# Minibinder design against a DUF3813 domain-containing protein from Aneurinibacillus

The target is a DUF3813 domain-containing protein from Aneurinibacillus, and the sequence used here may be only one domain of it.

Target sequence: MRNQLVQDAQQSLNNAFQAVSQLEGTPNEKQVMNSARNAMEHARRAIEQVRSHGEEQTVDEMERQIEQLQARFESAQDDSAKHIN

Starting binder sequence: SEEFAELFAGISEEIAEKAEKIAAELFSDEQLDELKEFLASQINAAAQVKNLKAAREQLESQLRIFFLKLLEDEDSEEEKKEKSAAIVKAFQ

Folding the sequences together gives this model.
Amino acid sequence: MRNQLVQDAQQSLNNAFQAVSQLEGTPNEKQVMNSARNAMEHARRAIEQVRSHGEEQTVDEMERQIEQLQARFESAQDDSAKHIN
Amino acid sequence: SEEFAELFAGISEEIAEKAEKIAAELFSDEQLDELKEFLASQINAAAQVKNLKAAREQLESQLRIFFLKLLEDEDSEEEKKEKSAAIVKAFQ
């Protein structure tokens, strides 16, 4: 159970990394933004499953990664809104 | 593209060598074999990203999780703290 939960969370994090990276490349696309938001939400739920079964240091690293992705998501949204010169 | 494949092959080889060295120094031979299988899987996954910066970050992020999970079975809190910091720094 623990190993499967960690593997599921790792796959969810990979999906979130890829979706946020796509958003950074195409920040004006609503479908890309929604995909990134959904992927991060899915990863957060997967990480919470790992937390409920222990693995404190592993979960702390996963949460650091998701917070980094959140910051990148917000930065991509700010860049999309900046069309001023 | 051909250019991405060449550049990523170099980056992934560098990361894999670093990871194998860390595993050989800190973990058992069985855990080193587990790392090699994990590396092959994660390098293939990162190659699909088709963005060099993102692929590198994805691979390094997964290696931090892999090593921290292995480290949680260690007995000494002092060694866990030092090794955790080294792992995070090595794959920042």
């Amino acid at each position: 159970m623990r190993n499967q939960l960690v593997q599921d969370a790792q796959q969810s994090l990979n999906n979130a990394f890829q979706a946020v990276s796509q958003l950074e490349g195409t920040p004006n696309e609503k479908q890309v933004m929604n995909s990134a938001r959904n992927a991060m939400e899915h990863a957060r739920r997967a990480i919470e499953q790992v937390r409920s079964h222990g693995e404190e240091q592993t979960v702390d690293e996963m949460e650091r990664q998701i917070e980094q992705l959140q910051a990148r998501f917000e930065s991509a949204q700010d860049d999309s809104a900046k069309h001023i010169n | 593209s051909e250019e991405f494949a060449e550049l990523f092959a170099g980056i992934s080889e560098e990361i894999a060598e670093k990871a194998e060295k860390i595993a050989a120094e800190l973990f058992s031979d069985e855990q080193l074999d587990e790392l090699k299988e994990f590396l092959a899987s994660q390098i293939n996954a990162a190659a699909q990203v088709k963005n060099l910066k993102a692929a590198r970050e994805q691979l390094e992020s997964q290696l931090r999780i892999f090593f921290l999970k292995l480290l949680e079975d260690e007995d000494s809190e002092e060694e866990k703290k030092e090794k955790s910091a080294a792992i995070v720094k090595a794959f920042q």

The structures and binding effects described below are all computed; they are plausible, but nothing has been measured.

## Helix 4 beside target Glu61

The first round is p.Val88Leu, on the binder's helix 4. In the starting design, Val88 sits at the edge of the interface and makes only slight contact with target Glu61.

On this binder, p.Val88Leu is predicted to bind the target more tightly, so it is carried forward as the new baseline. Leu88 still touches Glu61 lightly and now reaches target Arg64 as well. Binder Arg64 also no longer sits close to target Arg64, which removes a contact between like charges. The larger nonpolar side chain may simply cover a little more surface, though such small contact changes explain the gain only in part.

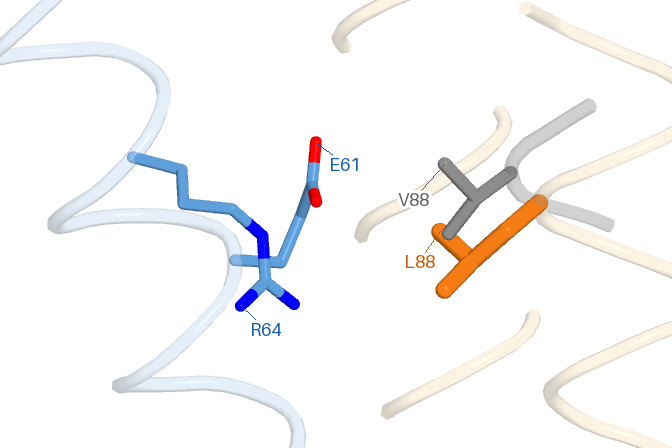
Close-up of p.Val88Leu, with the old side chain in gray, the new one in orange, and target residues Glu61 and Arg64 in blue. Only one of the repeated predictions is pictured each time, with dashes for its possible hydrogen bonds; the description keeps to bonds found in a majority of the models.

## Helix 3 against the target's N-terminal segment

The next round is p.Lys69Tyr, on helix 3. Lys69 lies against target Asn3 and Val6, and its backbone hydrogen-bonds to Thr58.

The annotation for p.Lys69Tyr reads: probably a far better binder. It becomes the baseline. Tyr69 spreads over target Arg2, Val6, Glu55 and Thr58, and its side chain hydrogen-bonds to Asn3, both side chain and backbone. The backbone bond to Thr58 stays. Nearby, binder Glu34 gains a hydrogen bond to the backbone of Met1, and Phe38 now rests against Arg2. The two Arg64 residues, one on each chain, come close again, yet the design still improves in the prediction. A likely reason is that a broad aromatic ring with a polar end suits this mixed surface better than a flexible charged chain.

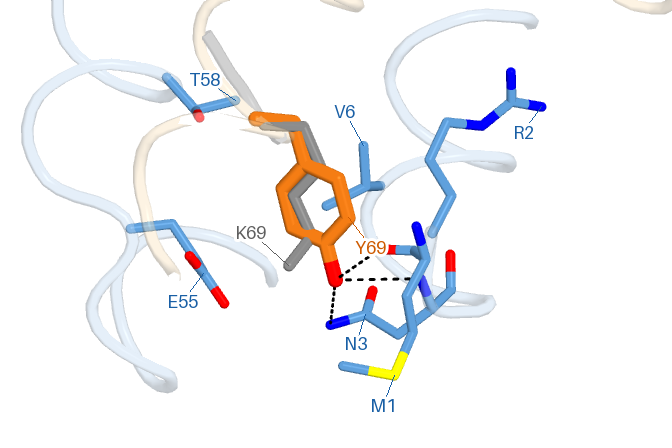
Close-up of p.Lys69Tyr, with the old side chain in gray, the new one in orange, and target residues Met1, Arg2, Asn3, Val6, Glu55 and Thr58 in blue.

The same position changes again with p.Tyr69Phe, which keeps the ring and removes the hydroxyl. Tyr69 has the contacts just described.

For this mutant the predicted classification is affinity-neutral, and the baseline keeps Tyr69. Phe69 sits against target Met1, Asn3, Val6 and Glu55, but the hydrogen bonds to Asn3 and Thr58 are gone, as is the contact between Phe38 and Arg2. Since the loss of those bonds costs little here, the ring itself probably supplies most of what this position offers.

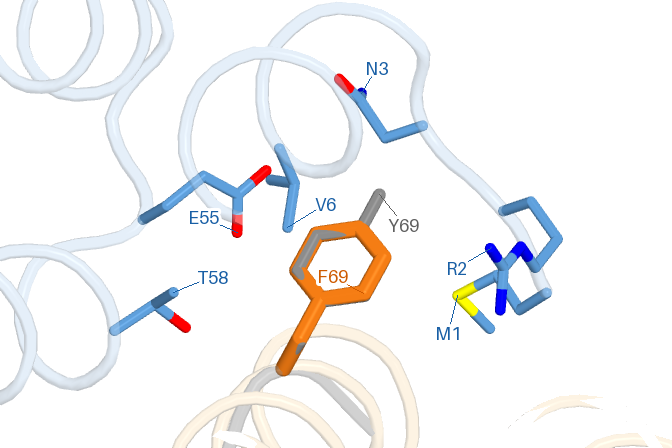
Close-up of p.Tyr69Phe, with the old side chain in gray, the new one in orange, and target residues Met1, Arg2, Asn3, Val6, Glu55 and Thr58 in blue.

## Positions 33 and 76, away from the contact surface

This round makes two replacements together: p.Asp33Glu on helix 2 and p.Ser76Asp in the loop between helices 3 and 4. Neither original residue has a lasting contact with the target.

The pair likely makes the binder tighter than the baseline, and both replacements are carried forward. Neither new side chain touches the target. Elsewhere, binder Lys80 comes to rest against Gln57, while Tyr69 loses its hydrogen bond to the backbone of Asn3. The contacts do not explain the gain, and because the two changes arrive together, neither can be credited alone.

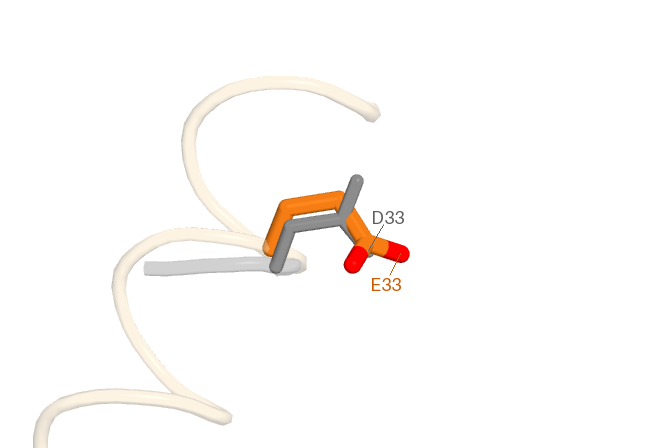
Close-up of p.Asp33Glu, from the round that also carries p.Ser76Asp, with the old side chain in gray, the new one in orange, and no target residue close enough to be drawn.

## Helix 3 near Arg2 and Gln10

The replacement here is p.Phe66Tyr. Phe66 lies roughly one helical turn before Tyr69 and only grazes target Gln10.

On this binder, p.Phe66Tyr is predicted to bind the target just as the baseline does, so Phe66 stays. Tyr66 leans on Arg2 instead, and Tyr69 recovers its hydrogen bond to the backbone of Asn3, but Phe38 loses its contact with Gln10. These gains and losses may roughly cancel.

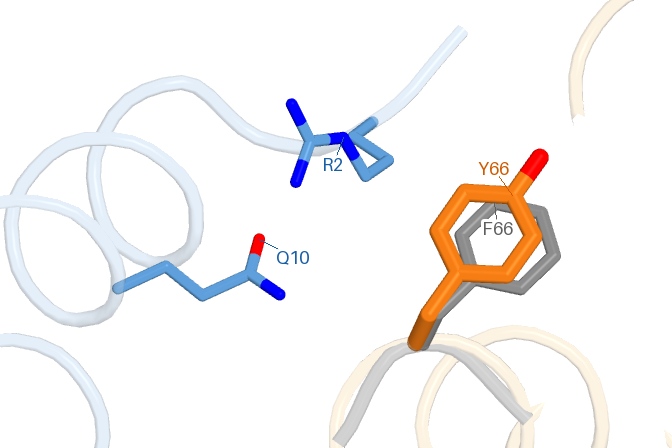
Close-up of p.Phe66Tyr, with the old side chain in gray, the new one in orange, and target residues Arg2 and Gln10 in blue.

The next round pairs p.Phe66Leu with p.Tyr69Val, trading two aromatic residues for smaller aliphatic ones. Phe66 has its slight contact with Gln10, and Tyr69 lies against Asn3, Val6 and Glu55.

The annotation for the pair reads: probably a far worse binder, and neither replacement is kept. Leu66 touches Gln10 about as lightly as Phe66 did. Val69 keeps only weak contact with Val6 and Thr58. Leu68 picks up Thr58, but Glu72 loses its hydrogen bonds to the backbone of Gln57 and Thr58. The shrunken contact at position 69 is a likely contributor, though the pair cannot be separated.

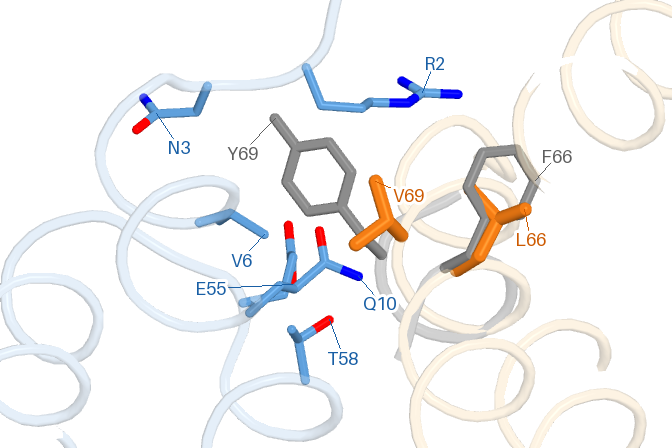
Close-up of p.Phe66Leu and p.Tyr69Val, with the old side chains in gray, the new ones in orange, and target residues Arg2, Asn3, Val6, Gln10, Glu55 and Thr58 in blue.

## The middle of helix 3, from Gln62 to Leu68

Next is p.Leu68Phe. Leu68 lies against target Gln57 and Glu61.

The predicted classification is strongly affinity-reducing, and Leu68 stays. Phe68 touches the same two residues, so the contacts alone do not show what goes wrong. The bulkier ring may fit poorly beside these polar neighbors.

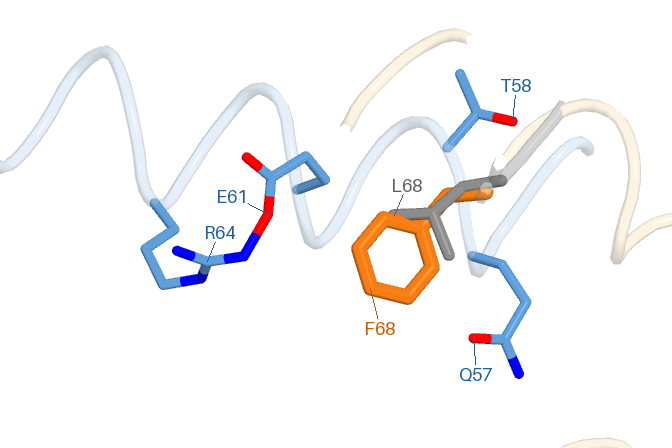
Close-up of p.Leu68Phe, with the old side chain in gray, the new one in orange, and target residues Gln57, Thr58, Glu61 and Arg64 in blue.

The following replacement is p.Gln62Phe. Gln62 lies against target Gln10 and Asn14, hydrogen-bonding to both side chains and to the backbone of Gln10.

This change likely makes the binder much looser than the baseline, and it is dropped. Phe62 gains nonpolar company in Leu13 and Phe17, along with contact to Asn14 and Gln65, but its side chain can no longer hydrogen-bond. The binder also settles differently on the target: Glu57 loses its salt bridge with Arg72, and Val49 and Gln58 lose their contacts with Gln18 and Asn14, respectively. New contacts, including a salt bridge between Glu34 and Arg2, do not make up for this. A polar patch probably needs a polar partner.

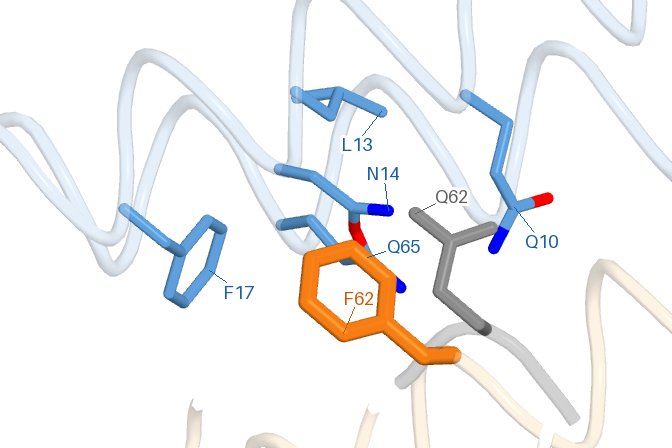
Close-up of p.Gln62Phe, with the old side chain in gray, the new one in orange, and target residues Gln10, Leu13, Asn14, Phe17 and Gln65 in blue.

Then comes p.Arg64Tyr. Binder Arg64 forms a salt bridge with target Glu61, though it also sits close to target Arg64.

On this binder, p.Arg64Tyr is predicted to bind the target far more loosely, so Arg64 stays. Tyr64 still lies against Glu61, but the salt bridge is gone, and Gln62 loses part of its hold on Gln10. Relief from the neighboring like charge does not rescue the design. The likely reason is that Glu61 loses its polar bond to position 64 and tyrosine forms none in its place.

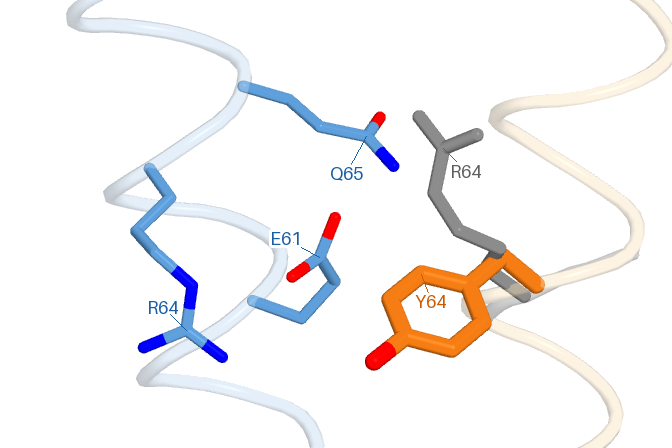
Close-up of p.Arg64Tyr, with the old side chain in gray, the new one in orange, and target residues Glu61, Arg64 and Gln65 in blue.

## Helix 3 beside target Phe17

The replacement is p.Ser61Ala. Ser61 sits against target Phe17, and its backbone hydrogen-bonds to Gln65.

The annotation for p.Ser61Ala reads: probably a better binder. It becomes the baseline. Ala61 keeps both the contact with Phe17 and the backbone bond, and adds contact with Gln65, while Glu72 loses its contact with Gln57. A small nonpolar side chain probably suits the aromatic Phe17 better than a hydroxyl does.

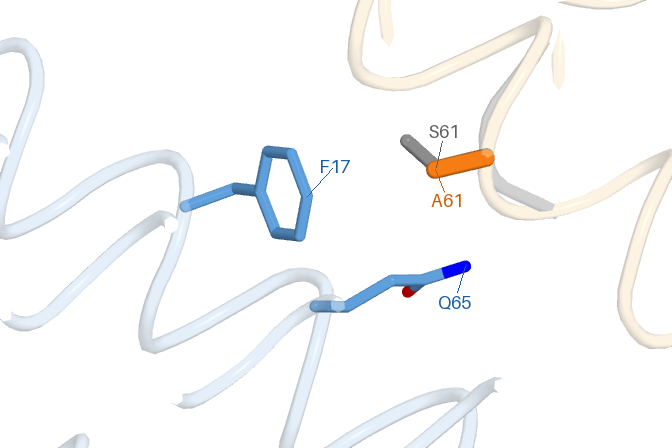
Close-up of p.Ser61Ala, with the old side chain in gray, the new one in orange, and target residues Phe17 and Gln65 in blue.

Nearby, p.Gln58Lys changes a residue that lies against Asn14 and Phe17.

The predicted classification is affinity-reducing, and Gln58 stays. Lys58 touches the same two residues. Glu57 moves onto Phe17, while Ala61 loses it. A positive charge gains no acidic partner here, which may be part of the cost.

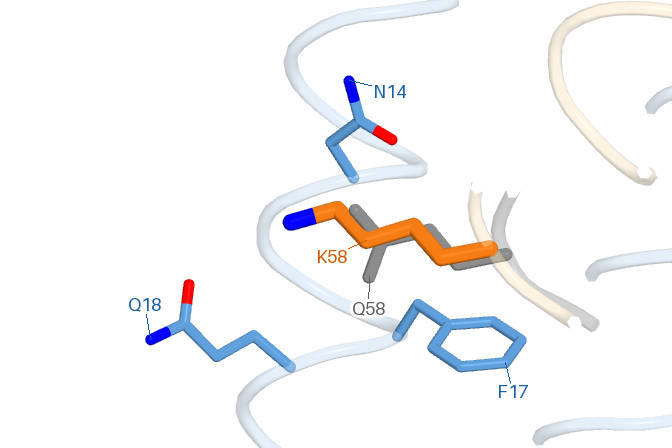
Close-up of p.Gln58Lys, with the old side chain in gray, the new one in orange, and target residues Asn14, Phe17 and Gln18 in blue.

## Glu61 and its neighbors

With Ala61 now in place, p.Leu68Phe comes up again. In this baseline, Leu68 lies against Glu61 alone.

The replacement likely makes the binder looser than the baseline, and Leu68 stays. Phe68 reaches Gln57 as well as Glu61, and Glu72 also regains Gln57. More contact does not bring a better prediction, which again fits the idea that the larger ring is poorly accommodated.

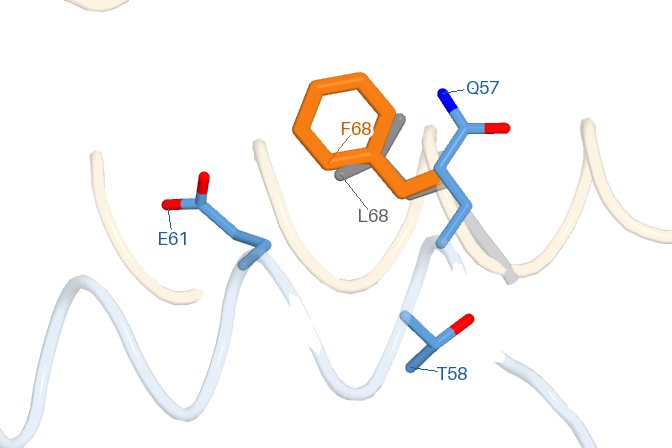
Close-up of p.Leu68Phe in the Ala61 background, with the old side chain in gray, the new one in orange, and target residues Gln57, Thr58 and Glu61 in blue.

Binder position 64 also returns, this time as p.Arg64His. Arg64 still holds its salt bridge with Glu61.

On this binder, p.Arg64His is predicted to bind the target about as well as the baseline, which keeps Arg64. His64 hydrogen-bonds to Glu61 in place of the salt bridge. Several neighbors shift: Ala61 loses its backbone bond to Gln65, and Lys80 loses Gln57. Keeping a polar bond to Glu61 probably explains why histidine is tolerated where tyrosine is not.

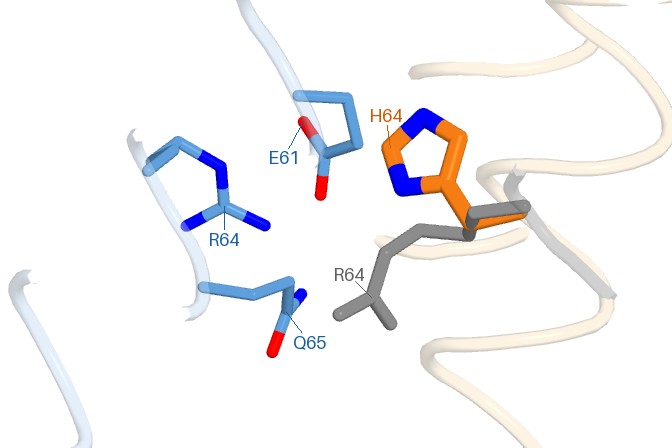
Close-up of p.Arg64His, with the old side chain in gray, the new one in orange, and target residues Glu61, Arg64 and Gln65 in blue.

## The target's Glu55 to Thr58 stretch

The replacement is p.Glu72Asp, which keeps the charge and shortens the side chain. Glu72 hydrogen-bonds to the backbone of Glu56, Gln57 and Thr58 and to the Thr58 side chain, despite lying close to the like-charged Glu55.

The annotation for p.Glu72Asp reads: probably a worse binder, so Glu72 stays. Asp72 keeps the bonds to Gln57 and Thr58 but loses the one to Glu56, and it remains close to Glu55. The shorter chain probably reaches this stretch less well.

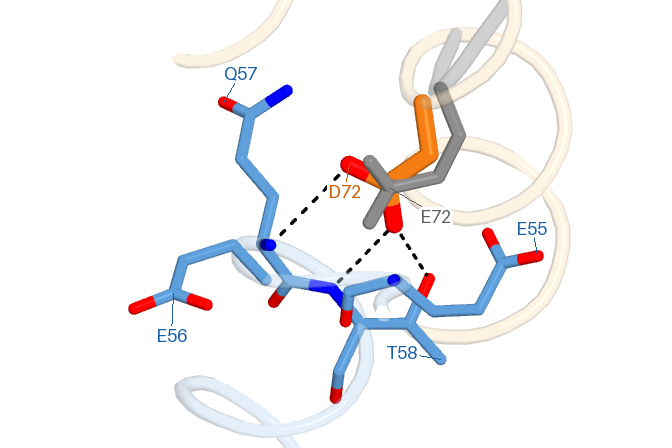
Close-up of p.Glu72Asp, with the old side chain in gray, the new one in orange, and target residues Glu55, Glu56, Gln57 and Thr58 in blue.

## The loop at position 76

Next, p.Asp76Thr replaces the loop aspartate, which has no lasting contact with the target.

The predicted classification is strongly affinity-reducing, and Asp76 stays. Thr76 does not touch the target either. Ala61 loses its backbone bond to Gln65 and Lys80 loses Gln57, but the same losses accompany the neutral p.Arg64His, so they do not account for the drop. The loss of a negative charge may matter indirectly.

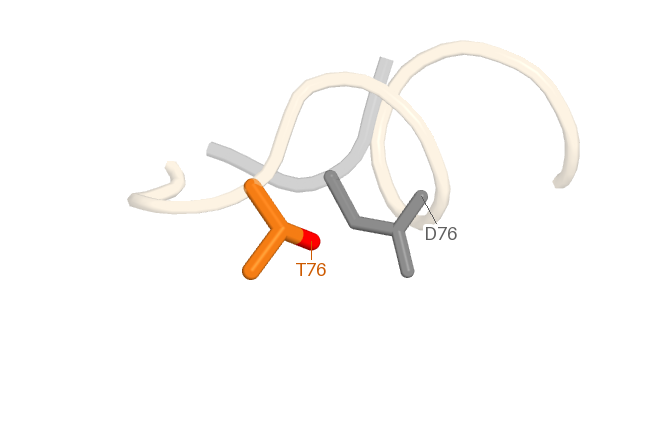
Close-up of p.Asp76Thr, with the old side chain in gray, the new one in orange, and no target residue close enough to be drawn.

## Helix 3 near target Arg72

Here p.Glu57Lys reverses the charge of a residue that forms a salt bridge with target Arg72.

The replacement likely makes the binder neither tighter nor looser, and the baseline keeps Glu57. Lys57 loses the salt bridge and only brushes Phe17. That bridge probably contributes little in this model.

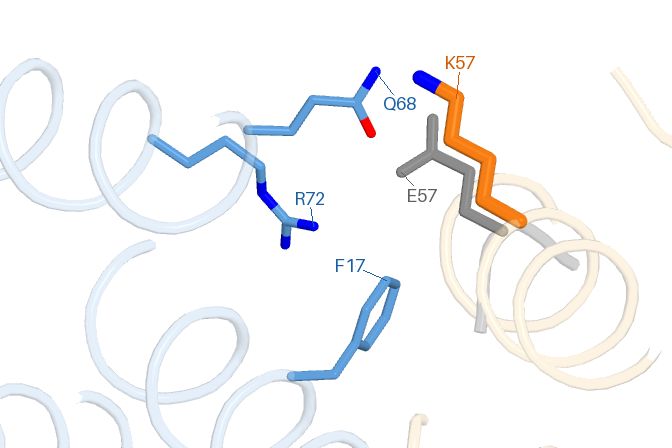
Close-up of p.Glu57Lys, with the old side chain in gray, the new one in orange, and target residues Phe17, Gln68 and Arg72 in blue.

## The resulting design

The best design overall is the baseline set by p.Ser61Ala. It also carries p.Val88Leu, p.Lys69Tyr, p.Asp33Glu and p.Ser76Asp, and it is predicted to bind far better than the starting design.

Final binder sequence: SEEFAELFAGISEEIAEKAEKIAAELFSDEQLEELKEFLASQINAAAQVKNLKAAREQLEAQLRIFFLYLLEDEDDEEEKKEKSAAILKAFQ

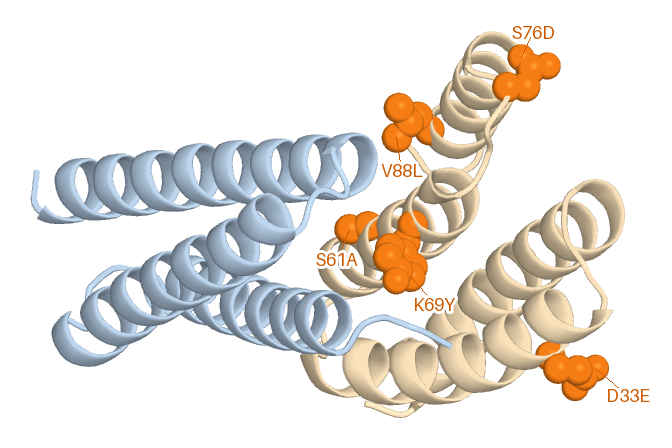
The whole final complex, with the target in pale blue, the binder in pale orange, and the side chains that differ from the start shown as orange spheres.

## What this target wants from a binder

The predictions favor a binder whose helix 3 carries most of the interface. Position 69 wants an aromatic ring against the target's N-terminal segment: tyrosine and phenylalanine are predicted to do equally well, and lysine much less well. Valine also looks poor there, though it was seen only alongside p.Phe66Leu. At position 66, phenylalanine and tyrosine appear interchangeable.

Position 62 wants a polar side chain that can hydrogen-bond with Gln10 and Asn14; phenylalanine should be avoided. Position 64 wants a polar partner for Glu61, with arginine or histidine suitable and tyrosine not. Position 72 favors glutamate over the shorter aspartate. Position 68 favors leucine over phenylalanine in both backgrounds.

Beside Phe17, position 61 favors small, nonpolar alanine over serine, and position 58 favors neutral glutamine over lysine. Position 57 looks permissive, so its salt bridge is a weak reason to constrain a design. On helix 4, leucine is favored over valine at position 88.

Residues off the interface deserve care too. Aspartate is strongly favored over threonine at position 76, while the separate value of p.Asp33Glu remains unknown. Above all, contact alone is a poor guide here: Phe62 and Phe68 both find neighbors on the target, and both are predicted to weaken binding.